# Fitting a nanobody to RraB

The starting design is a 123-residue nanobody that sits against the strands and neighboring loops of its target, the ribonuclease E inhibitor RraB from Terriglobus. All structures and effects described here come from computation, not experiment.

Target sequence: MPTPTNIQSEIIRHRESNNERLKQMVDDQVNMETTRPVFLRFSAHNYDDAVGLSRMLFAKGMRLIQPEPQQDGHHWTVEVATKHNLRELTQEDFTCDLVTLASGVHATYDCWDFLSNDVAEETQEHNKVPEAQ

Starting nanobody: QVQLQESGGGLVQAGGSLRLSCAASERTDSFLIMGWFRQAPGREREFLAQIIIFDGSTYYAESVKDRTTISRDNAKNTVYLEMNNLNADDTGIYFCAAARRPRWGKRNEYDYWGQGTQVTVSS

Modelled complex:
């Protein structure tokens, strides 16, 4: 089980990341009030903990992006989709709930993401060669 | 190896409609996201629409949302784009794109792209 200091340091890390993301979203004029698909990523040290985490997230109504945890180096990742507005997602209560949930199964709440509906600044030429080789 | 093939382009009259198809070489339910973009000559590639494959949620660029529909047919491994009330500004190459995972803080880039299909709108 994680220690209280580990939980607090994770909350601080997410707070700092969320503050940076909020500045960027304001600059990009992102609508933060619309309920939309959002994605959450977690990491666990072993497969069994990743499976346990997956079951807990599924029980909370989240959808698994991949049907099984995926190995990423020495860790196992669990990626889920859910629906939230971005203002709620960046609240301390939401962060604390996810950090605490992950810590309870020896896992980490890594980060979140969303898909922009207005992507004018990201329409630069894309590489058509597959990069997943 | 993922391959995406667009079809349904060509010459369309102003005020008409386009209906494009994107056939995937794999089951579409292996992707998280599929989407449509277009590029007019001399301009940057422009997002039009995207669909989250597992629940069918759709999102559209504001400039086209009132006349555009993205849809899927997982049995045919195909995603569609319909756009109505076309005008000359809709002329360009239309691209299908797909991704398996979110980019996690990177710009929203799709991993796989089709070759594109030309749509030309005439008066």
């Amino acid at each position: 089980m994680p220690t209280p200091t580990n939980i607090q340091s994770e909350i601080i890390r997410h707070r700092e990341s969320n503050n940076e993301r909020l500045k960027q979203m304001v600059d990009d004029q992102v609508n933060m009030e619309t309920t939309r698909p959002v994605f959450l990523r977690f990491s666990a040290h072993n497969y069994d903990d990743a499976v346990g985490l997956s079951r807990m997230l599924f029980a909370k109504g989240m959808r698994l992006i991949q049907p099984e945890p995926q190995q990423d180096g020495h860790h196992w990742t669990v990626e889920v989709a859910t629906k939230h507005n971005l203002r709620e997602l960046t609240q301390e209560d939401f962060t604390c709930d996810l950090v605490t949930l992950a810590s309870g199964v020896h896992a980490t709440y890594d980060c979140w993401d969303f898909l922009s509906n207005d992507v004018a600044e990201e329409t630069q030429e894309h590489n058509k060669v597959p990069e997943a080789q | 190896q993922v391959q995406l093939q667009e079809s349904g382009g060509g010459l369309v009259q102003a005020g008409g409609s386009l209906r494009l198809s994107c056939a995937a070489s794999e089951r579409t339910d292996s992707f998280l996201i599929m989407g449509w973009f277009r590029q007019a000559p001399g301009r940057e590639r422009e997002f039009l629409a995207q669909i989250i494959i597992f629940d069918g949620s759709t999102y559209y660029a504001e400039s086209v949302k009132d006349r555009t529909t993205i849809s899927r047919d997982n049995a045919k491994n195909t995603v569609y784009l319909e756009m109505n009330n076309l005008n000359a500004d809709d002329t360009g190459i239309y691209f299908c794109a797909a991704a398996r995972r979110p980019r996690w803080g990177k710009r929203n880039e799709y991993d796989y792209w089709g070759q594109g299909t030309q749509v030309t709108v005439s008066s």

Numbering runs sequentially along each chain, not by an antibody scheme. In the binder's CDR3, W104 lies against target F39, L40, R41, E79, C111, W112 and D113, hydrogen bonding to E79 and, through its backbone, to D113. Binder L32 and P102 cover target F39 and I65, while binder I33 and N108 meet target L115. CDR2 reaches target P37, R63, A81 and N117.

Each variant is built from the best design so far, called the current lead, and compared with it.

## 1. R107K

Problem: Is R107K a predicted gain, loss or wash?

Solution: A wash. Neither arginine nor lysine makes a lasting target contact from this CDR3 position, and the swap preserves the positive charge. Although the pose shifts, the starting design remains the lead.

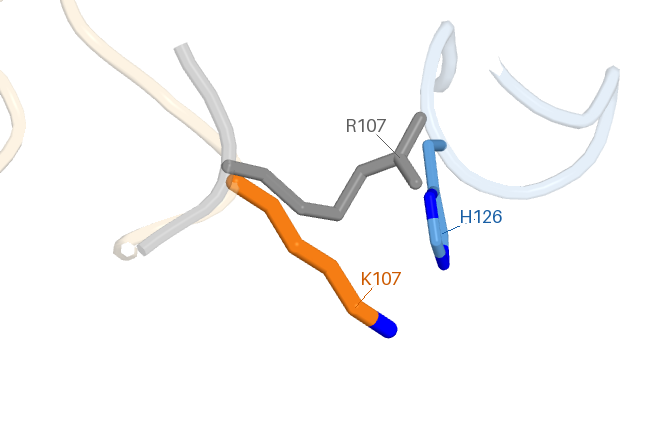
R107K is shown with target H126, with the old side chain gray, the new one orange and the target blue. Only one of the repeated predictions is pictured each time, with dashes for its possible hydrogen bonds; the text counts only contacts that most of the models share.

## 2. I52T+Y59D

Problem: Following I52T+Y59D, how does the binder compare with the current lead?

Solution: It is predicted to bind worse. In CDR2, threonine keeps isoleucine's contact with target P37, but the short aspartate only grazes target N117, where tyrosine had rested. Losing the ring may be the cost, though the swaps are not separated here. Neither is kept.

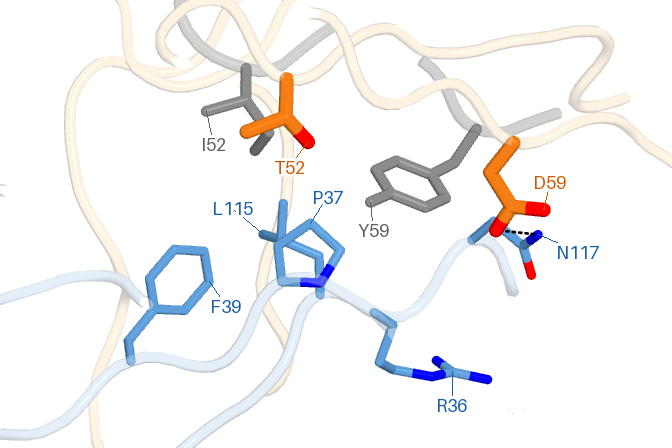
I52T+Y59D is shown with target R36, P37 and N117.

## 3. F31L+W104P

Problem: Would F31L+W104P outcompete the current lead for the target?

Solution: No, it is predicted to lose badly. Binder F31, in CDR1, has no stable contact, whereas W104 spans the target strands carrying F39, E79 and D113. The variant cannot be placed reliably and is dropped. Proline lacks both tryptophan's broad ring and a backbone NH, making W104P the likelier cause.

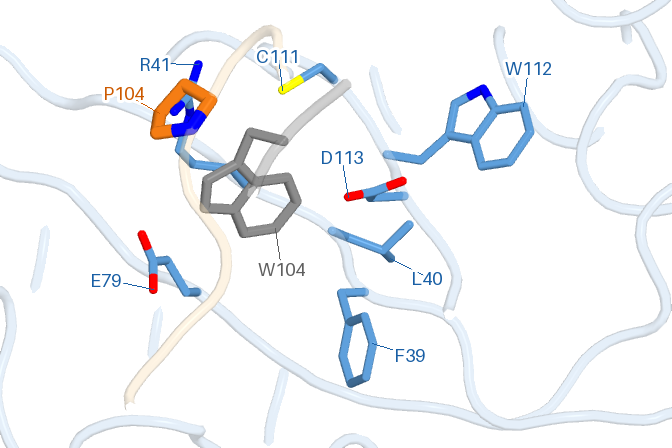
W104P is overlaid on the earlier pose beside target F39, E79 and D113.

## 4. F54I+K106R

Problem: Does F54I+K106R cost anything in binding?

Solution: No, predicted binding improves, and this variant becomes the lead. In CDR2, F54 touches target R63 and A81, while the smaller isoleucine keeps only R63. CDR3 position 106 has no steady partner before or after. The pose shifts and binder F47 leaves target V119, so the contacts do not explain the gain.

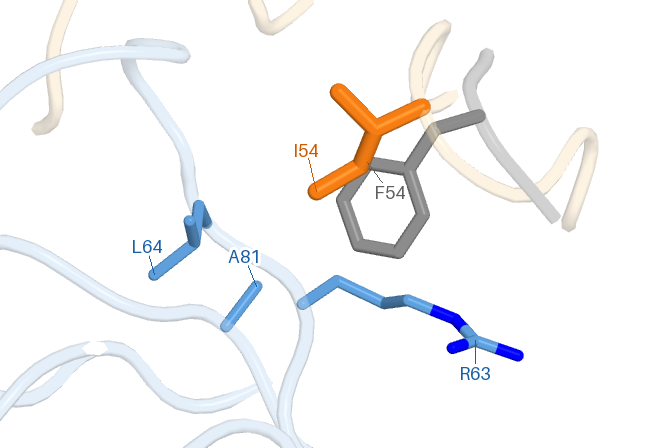
F54I is shown with target R63, L64 and A81.

## 5. P102S

Problem: A quick check on P102S: gain, loss or wash?

Solution: A large predicted loss, so proline stays. Binder P102 rests on hydrophobic target F39 and I65, and with serine no dependable pose emerges. A small polar side chain probably suits this patch poorly, and CDR3 may also miss proline's rigidity.

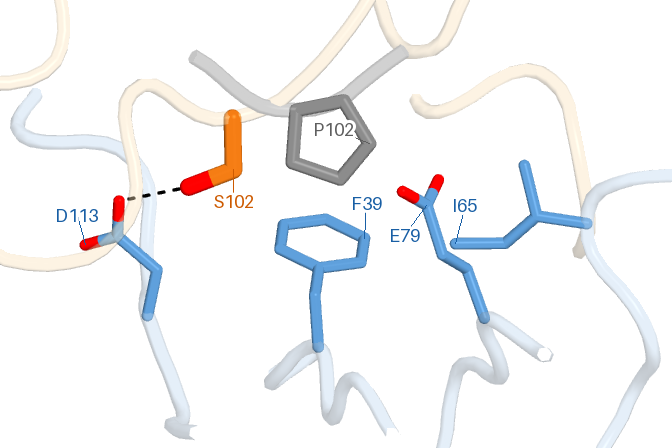
P102S is shown with target F39 and I65.

## 6. I52R+W104M

Problem: How does binding after I52R+W104M compare with the current lead's?

Solution: It is predicted to be far weaker, and both swaps are discarded. With no reliable pose, the cause is uncertain. Arginine brings a long, charged side chain where isoleucine met target P37, while methionine cannot reproduce tryptophan's flat surface or its hydrogen bond to target E79.

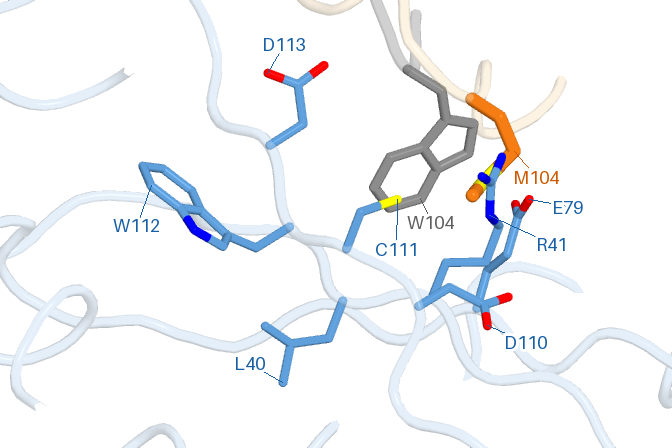
W104M is overlaid on the earlier pose beside target R41, E79 and D113.

## 7. L32E+S57F

Problem: Would L32E+S57F beat the current lead to the target?

Solution: No, it is expected to lose by a wide margin, and the lead stands. In CDR1, L32 covers target F39 and I65. Glutamate keeps I65 and hydrogen bonds to target Q66, but gives up F39 and sits near target E79, where like charges probably repel. In CDR2, position 57 trades target K83 for R63. Binder W104 also loses its backbone bond to target D113 as the pose shifts.

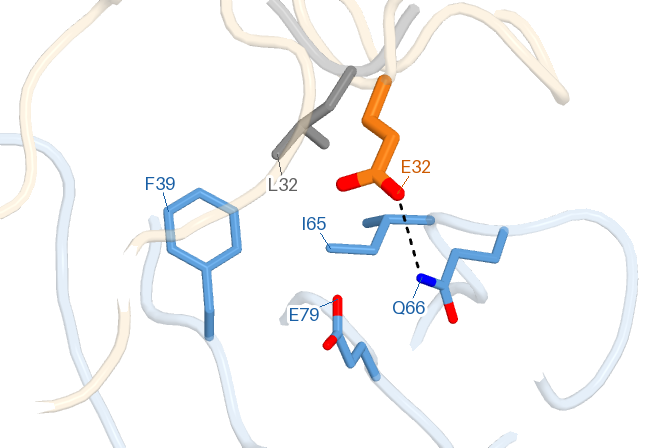
L32E is shown with target F39, I65, Q66 and E79.

## 8. Y59D

Problem: Does Y59D alone cost any binding?

Solution: Yes, predicted binding falls, so tyrosine stays. In the current lead, binder Y59 lies against target R36 and P37, whereas aspartate merely brushes target N117. The shifted pose brings binder Q50 onto target L115 but breaks the backbone bond from binder W104 to target D113. Aspartate seems too short to replace the ring, which may also account for variant 2.

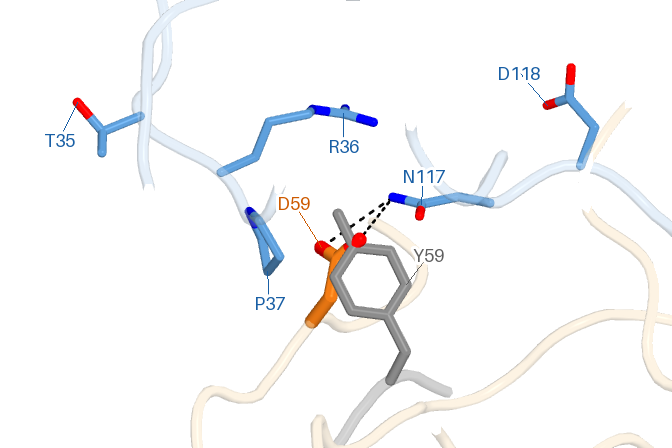
Y59D is shown with target R36, P37 and N117.

## 9. L32I+W104Y

Problem: Is L32I+W104Y a gain, a loss or a wash?

Solution: A predicted loss, and neither swap is kept. Isoleucine preserves leucine's contacts with target F39 and I65. Tyrosine retains the backbone bond to target D113, but leaves tryptophan's site for target R21 as the binder shifts. New contacts with target D118 and V119 apparently cannot compensate, suggesting that an aromatic ring alone is not enough at binder position 104.

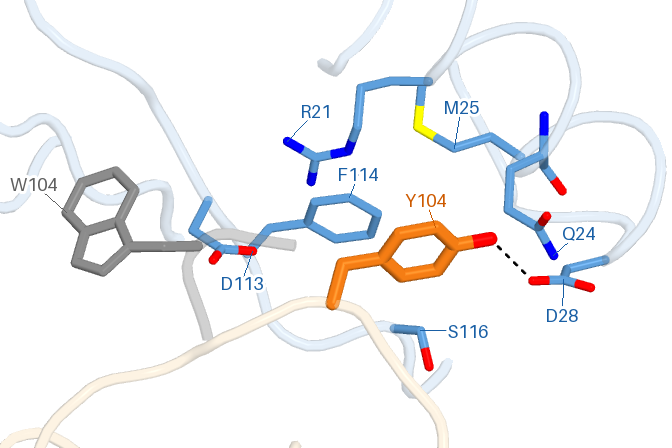
W104Y is shown in the new pose with target R21 and D113.

## 10. I52P+S57H

Problem: With I52P+S57H, how does the binder measure up to the current lead?

Solution: Its computed binding is worse, and the lead is unchanged. Proline weakens the contact between binder position 52 and target P37, and may distort CDR2. Position 57 leaves target K83 to hydrogen bond with target E122. The shifted binder also gains contacts with target A81, D118 and V119, so the contacts give no clear explanation.

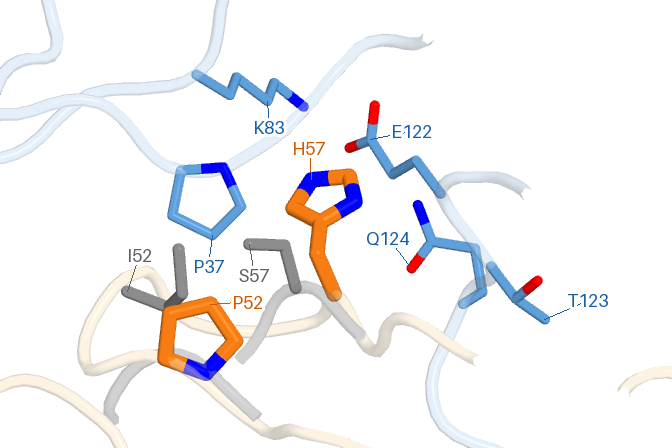
I52P+S57H is shown with target P37, K83 and E122.

## 11. I52L+R107L

Problem: Would I52L+R107L outcompete the current lead?

Solution: Yes, it is predicted to, and both swaps carry forward. Binder L52 exchanges firm contact with target P37 for light touches on P37, F39 and A81. Position 107, previously free, now grazes target S116. In the shifted pose, binder F47 and Y59 reach target D118 and V119 respectively, and binder Y60 bonds backbone to backbone with target A120. These additions may outweigh the lost salt bridge between binder R101 and target E79, though neither swap can be credited alone.

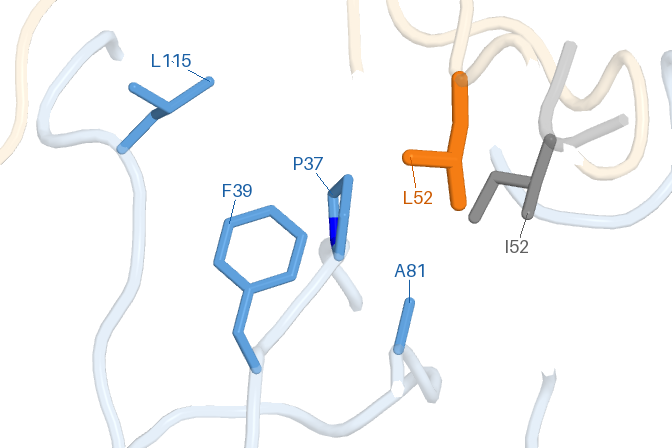
I52L is shown with target P37, F39 and A81.

## 12. I33L+R103K

Problem: Is there a binding cost to I33L+R103K?

Solution: Yes, modelled binding drops, and the pair is set aside. In CDR1, leucine keeps isoleucine's contact with target L115 and adds F39. In CDR3, lysine skims target D113 just as arginine does. Binder R101 regains its salt bridge, while binder E62 leaves target A120. These mixed changes leave the loss unexplained.

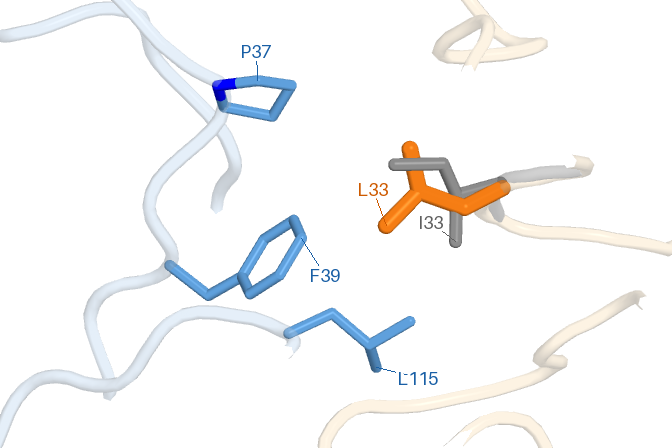
I33L is shown with target P37, F39 and L115.

## 13. R103Y

Problem: A quick check on R103Y: gain, loss or wash?

Solution: A predicted loss, so the lead holds. Tyrosine, like arginine, hardly reaches target D113. The binder shifts, gaining contacts with target A81, K83 and L115 but losing hydrogen bonds to target N117 and A120 and contact with V119. The ring apparently adds little while loosening the hold on that target loop.

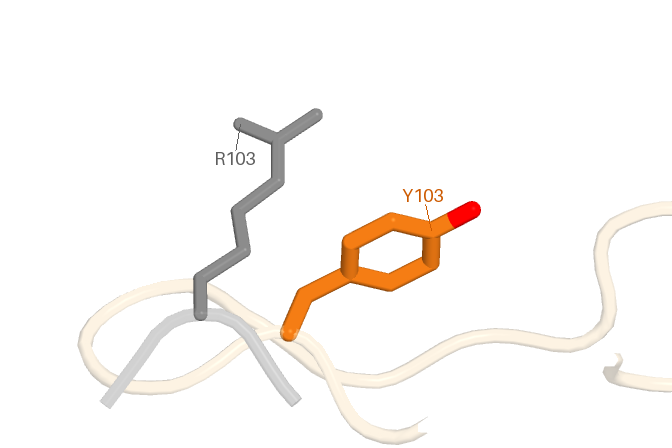
R103Y is shown with no target residue near enough to draw.

## 14. D29S+W104S

Problem: Following D29S+W104S, how does binding compare with the current lead's?

Solution: It is predicted to be much worse, and the variant is dropped without a trustworthy pose. Binder D29, in CDR1, has no steady contact to lose. Suspicion therefore falls on W104S, since serine could fill little of tryptophan's space between target F39, R41 and D113.

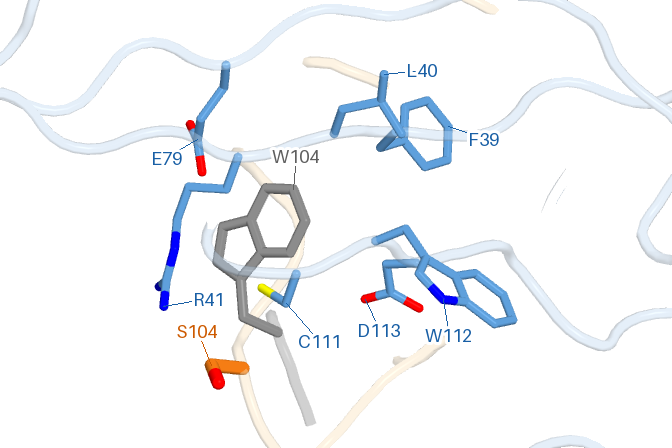
W104S is shown with target F39, R41, E79 and D113.

## 15. R103P

Problem: Would R103P win the target from the current lead?

Solution: Yes, it is expected to, and it becomes the lead. Where arginine only brushes target D113, proline nestles against F39, D113 and L115. Its compact, nonpolar ring probably suits this largely hydrophobic patch and may stiffen CDR3 beside W104. As the pose adjusts, binder I33 gains target F39 and framework F37 meets target N117 and V119, while binder F47, Y59 and Y60 release target D118, V119 and A120.

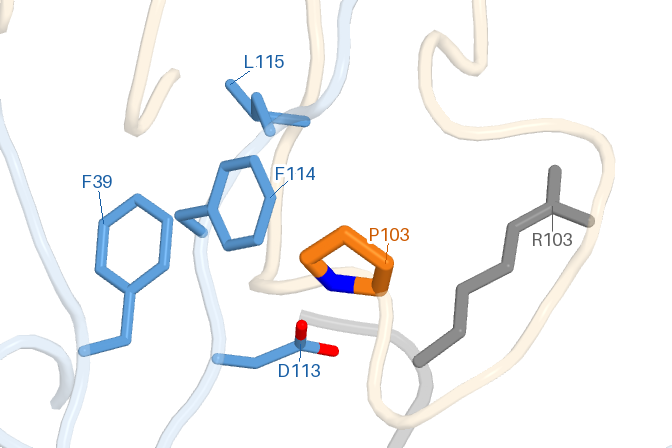
R103P is shown with target F39, D113 and L115.

## 16. R100K+R101S

Problem: Does R100K+R101S cost anything in binding?

Solution: No, predicted binding holds about level, and the lead stays as it is. Neither CDR3 position has a steady target contact before or after. Binder R101 no longer pairs with target E79 in this lead, which plausibly makes its charge dispensable.

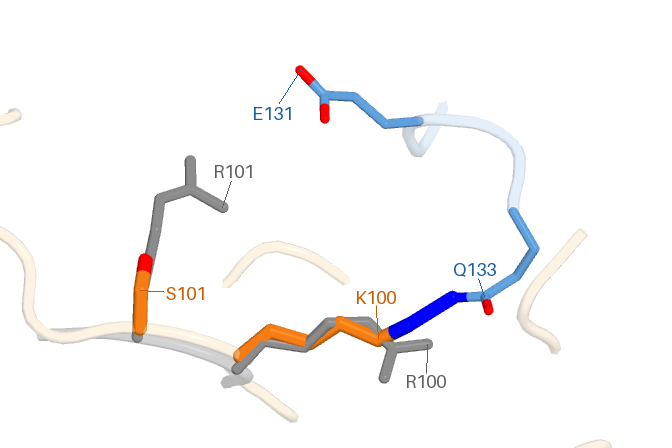
R100K+R101S is shown with target E131 and Q133.

## 17. D55E+Y59E

Problem: Does D55E+Y59E come out as a gain, a loss or a wash?

Solution: A predicted loss, and neither swap is adopted. In CDR2, E55 meets target R63 more fully than aspartate does. E59 forms a salt bridge with target R36, but gives up tyrosine's packing against target T34, R36 and P37. Contacts elsewhere with target A81, K83 and N117 are also lost. Charge pairing seems a poor substitute for the ring, consistent with Y59D.

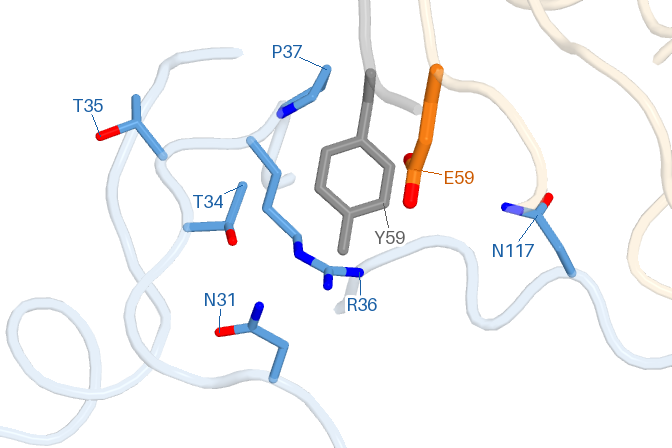
Y59E is shown with target T34, R36 and P37.

## 18. R101S+W104Q

Problem: Would R101S+W104Q outcompete the current lead?

Solution: No, it is predicted to fall far behind, and the lead stands. No credible pose is found. Binder R101 has no steady contact, and R101S is tolerated in variant 16, which points to W104Q. Glutamine can donate a hydrogen bond, but lacks the broad face that tryptophan lays across the target's strands.

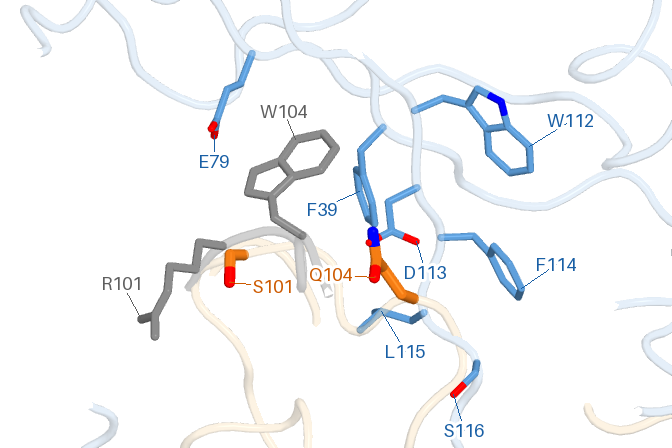
R101S+W104Q is overlaid on the earlier pose beside target F39, E79 and D113.

## The final design and what the target wants

The best design is variant 15, which carries I52L+F54I+R103P+K106R+R107L. It has a confidently modelled interface and is predicted to bind far better than the start.

Final sequence: QVQLQESGGGLVQAGGSLRLSCAASERTDSFLIMGWFRQAPGREREFLAQILIIDGSTYYAESVKDRTTISRDNAKNTVYLEMNNLNADDTGIYFCAAARRPPWGRLNEYDYWGQGTQVTVSS

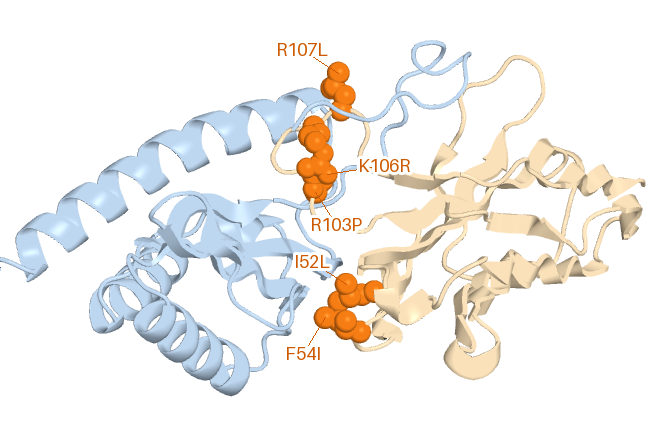
The final complex shows the target in pale blue and the binder in pale orange, with side chains that differ from the start as orange spheres.

The predictions favor a compact, largely nonpolar core around target F39, I65 and L115, supplied by binder L32, I33, P102 and P103. Both prolines are supported by single swaps. Beside them, the predictions favor tryptophan at 104, spanning the strands and hydrogen bonding to target E79 and D113. Every variant replacing it fares worse, although each includes a second swap.

In CDR2, they favor tyrosine at 59 against target T34, R36 and P37. Aliphatic side chains fit at binder 52 and 54, beside target A81 and R63, though their individual contributions are unresolved. Binder F37, Q50, E109 and Y110 help hold the target loop from L115 to V119 through packing and hydrogen bonds, while binder 100 and 101 tolerate the swaps tried.

The predictions argue against replacing binder W104, putting serine at 102, exchanging Y59 for an acid, or placing a negative charge at 32 near target E79. On this surface, close-fitting rings and nonpolar side chains appear to matter more than added salt bridges.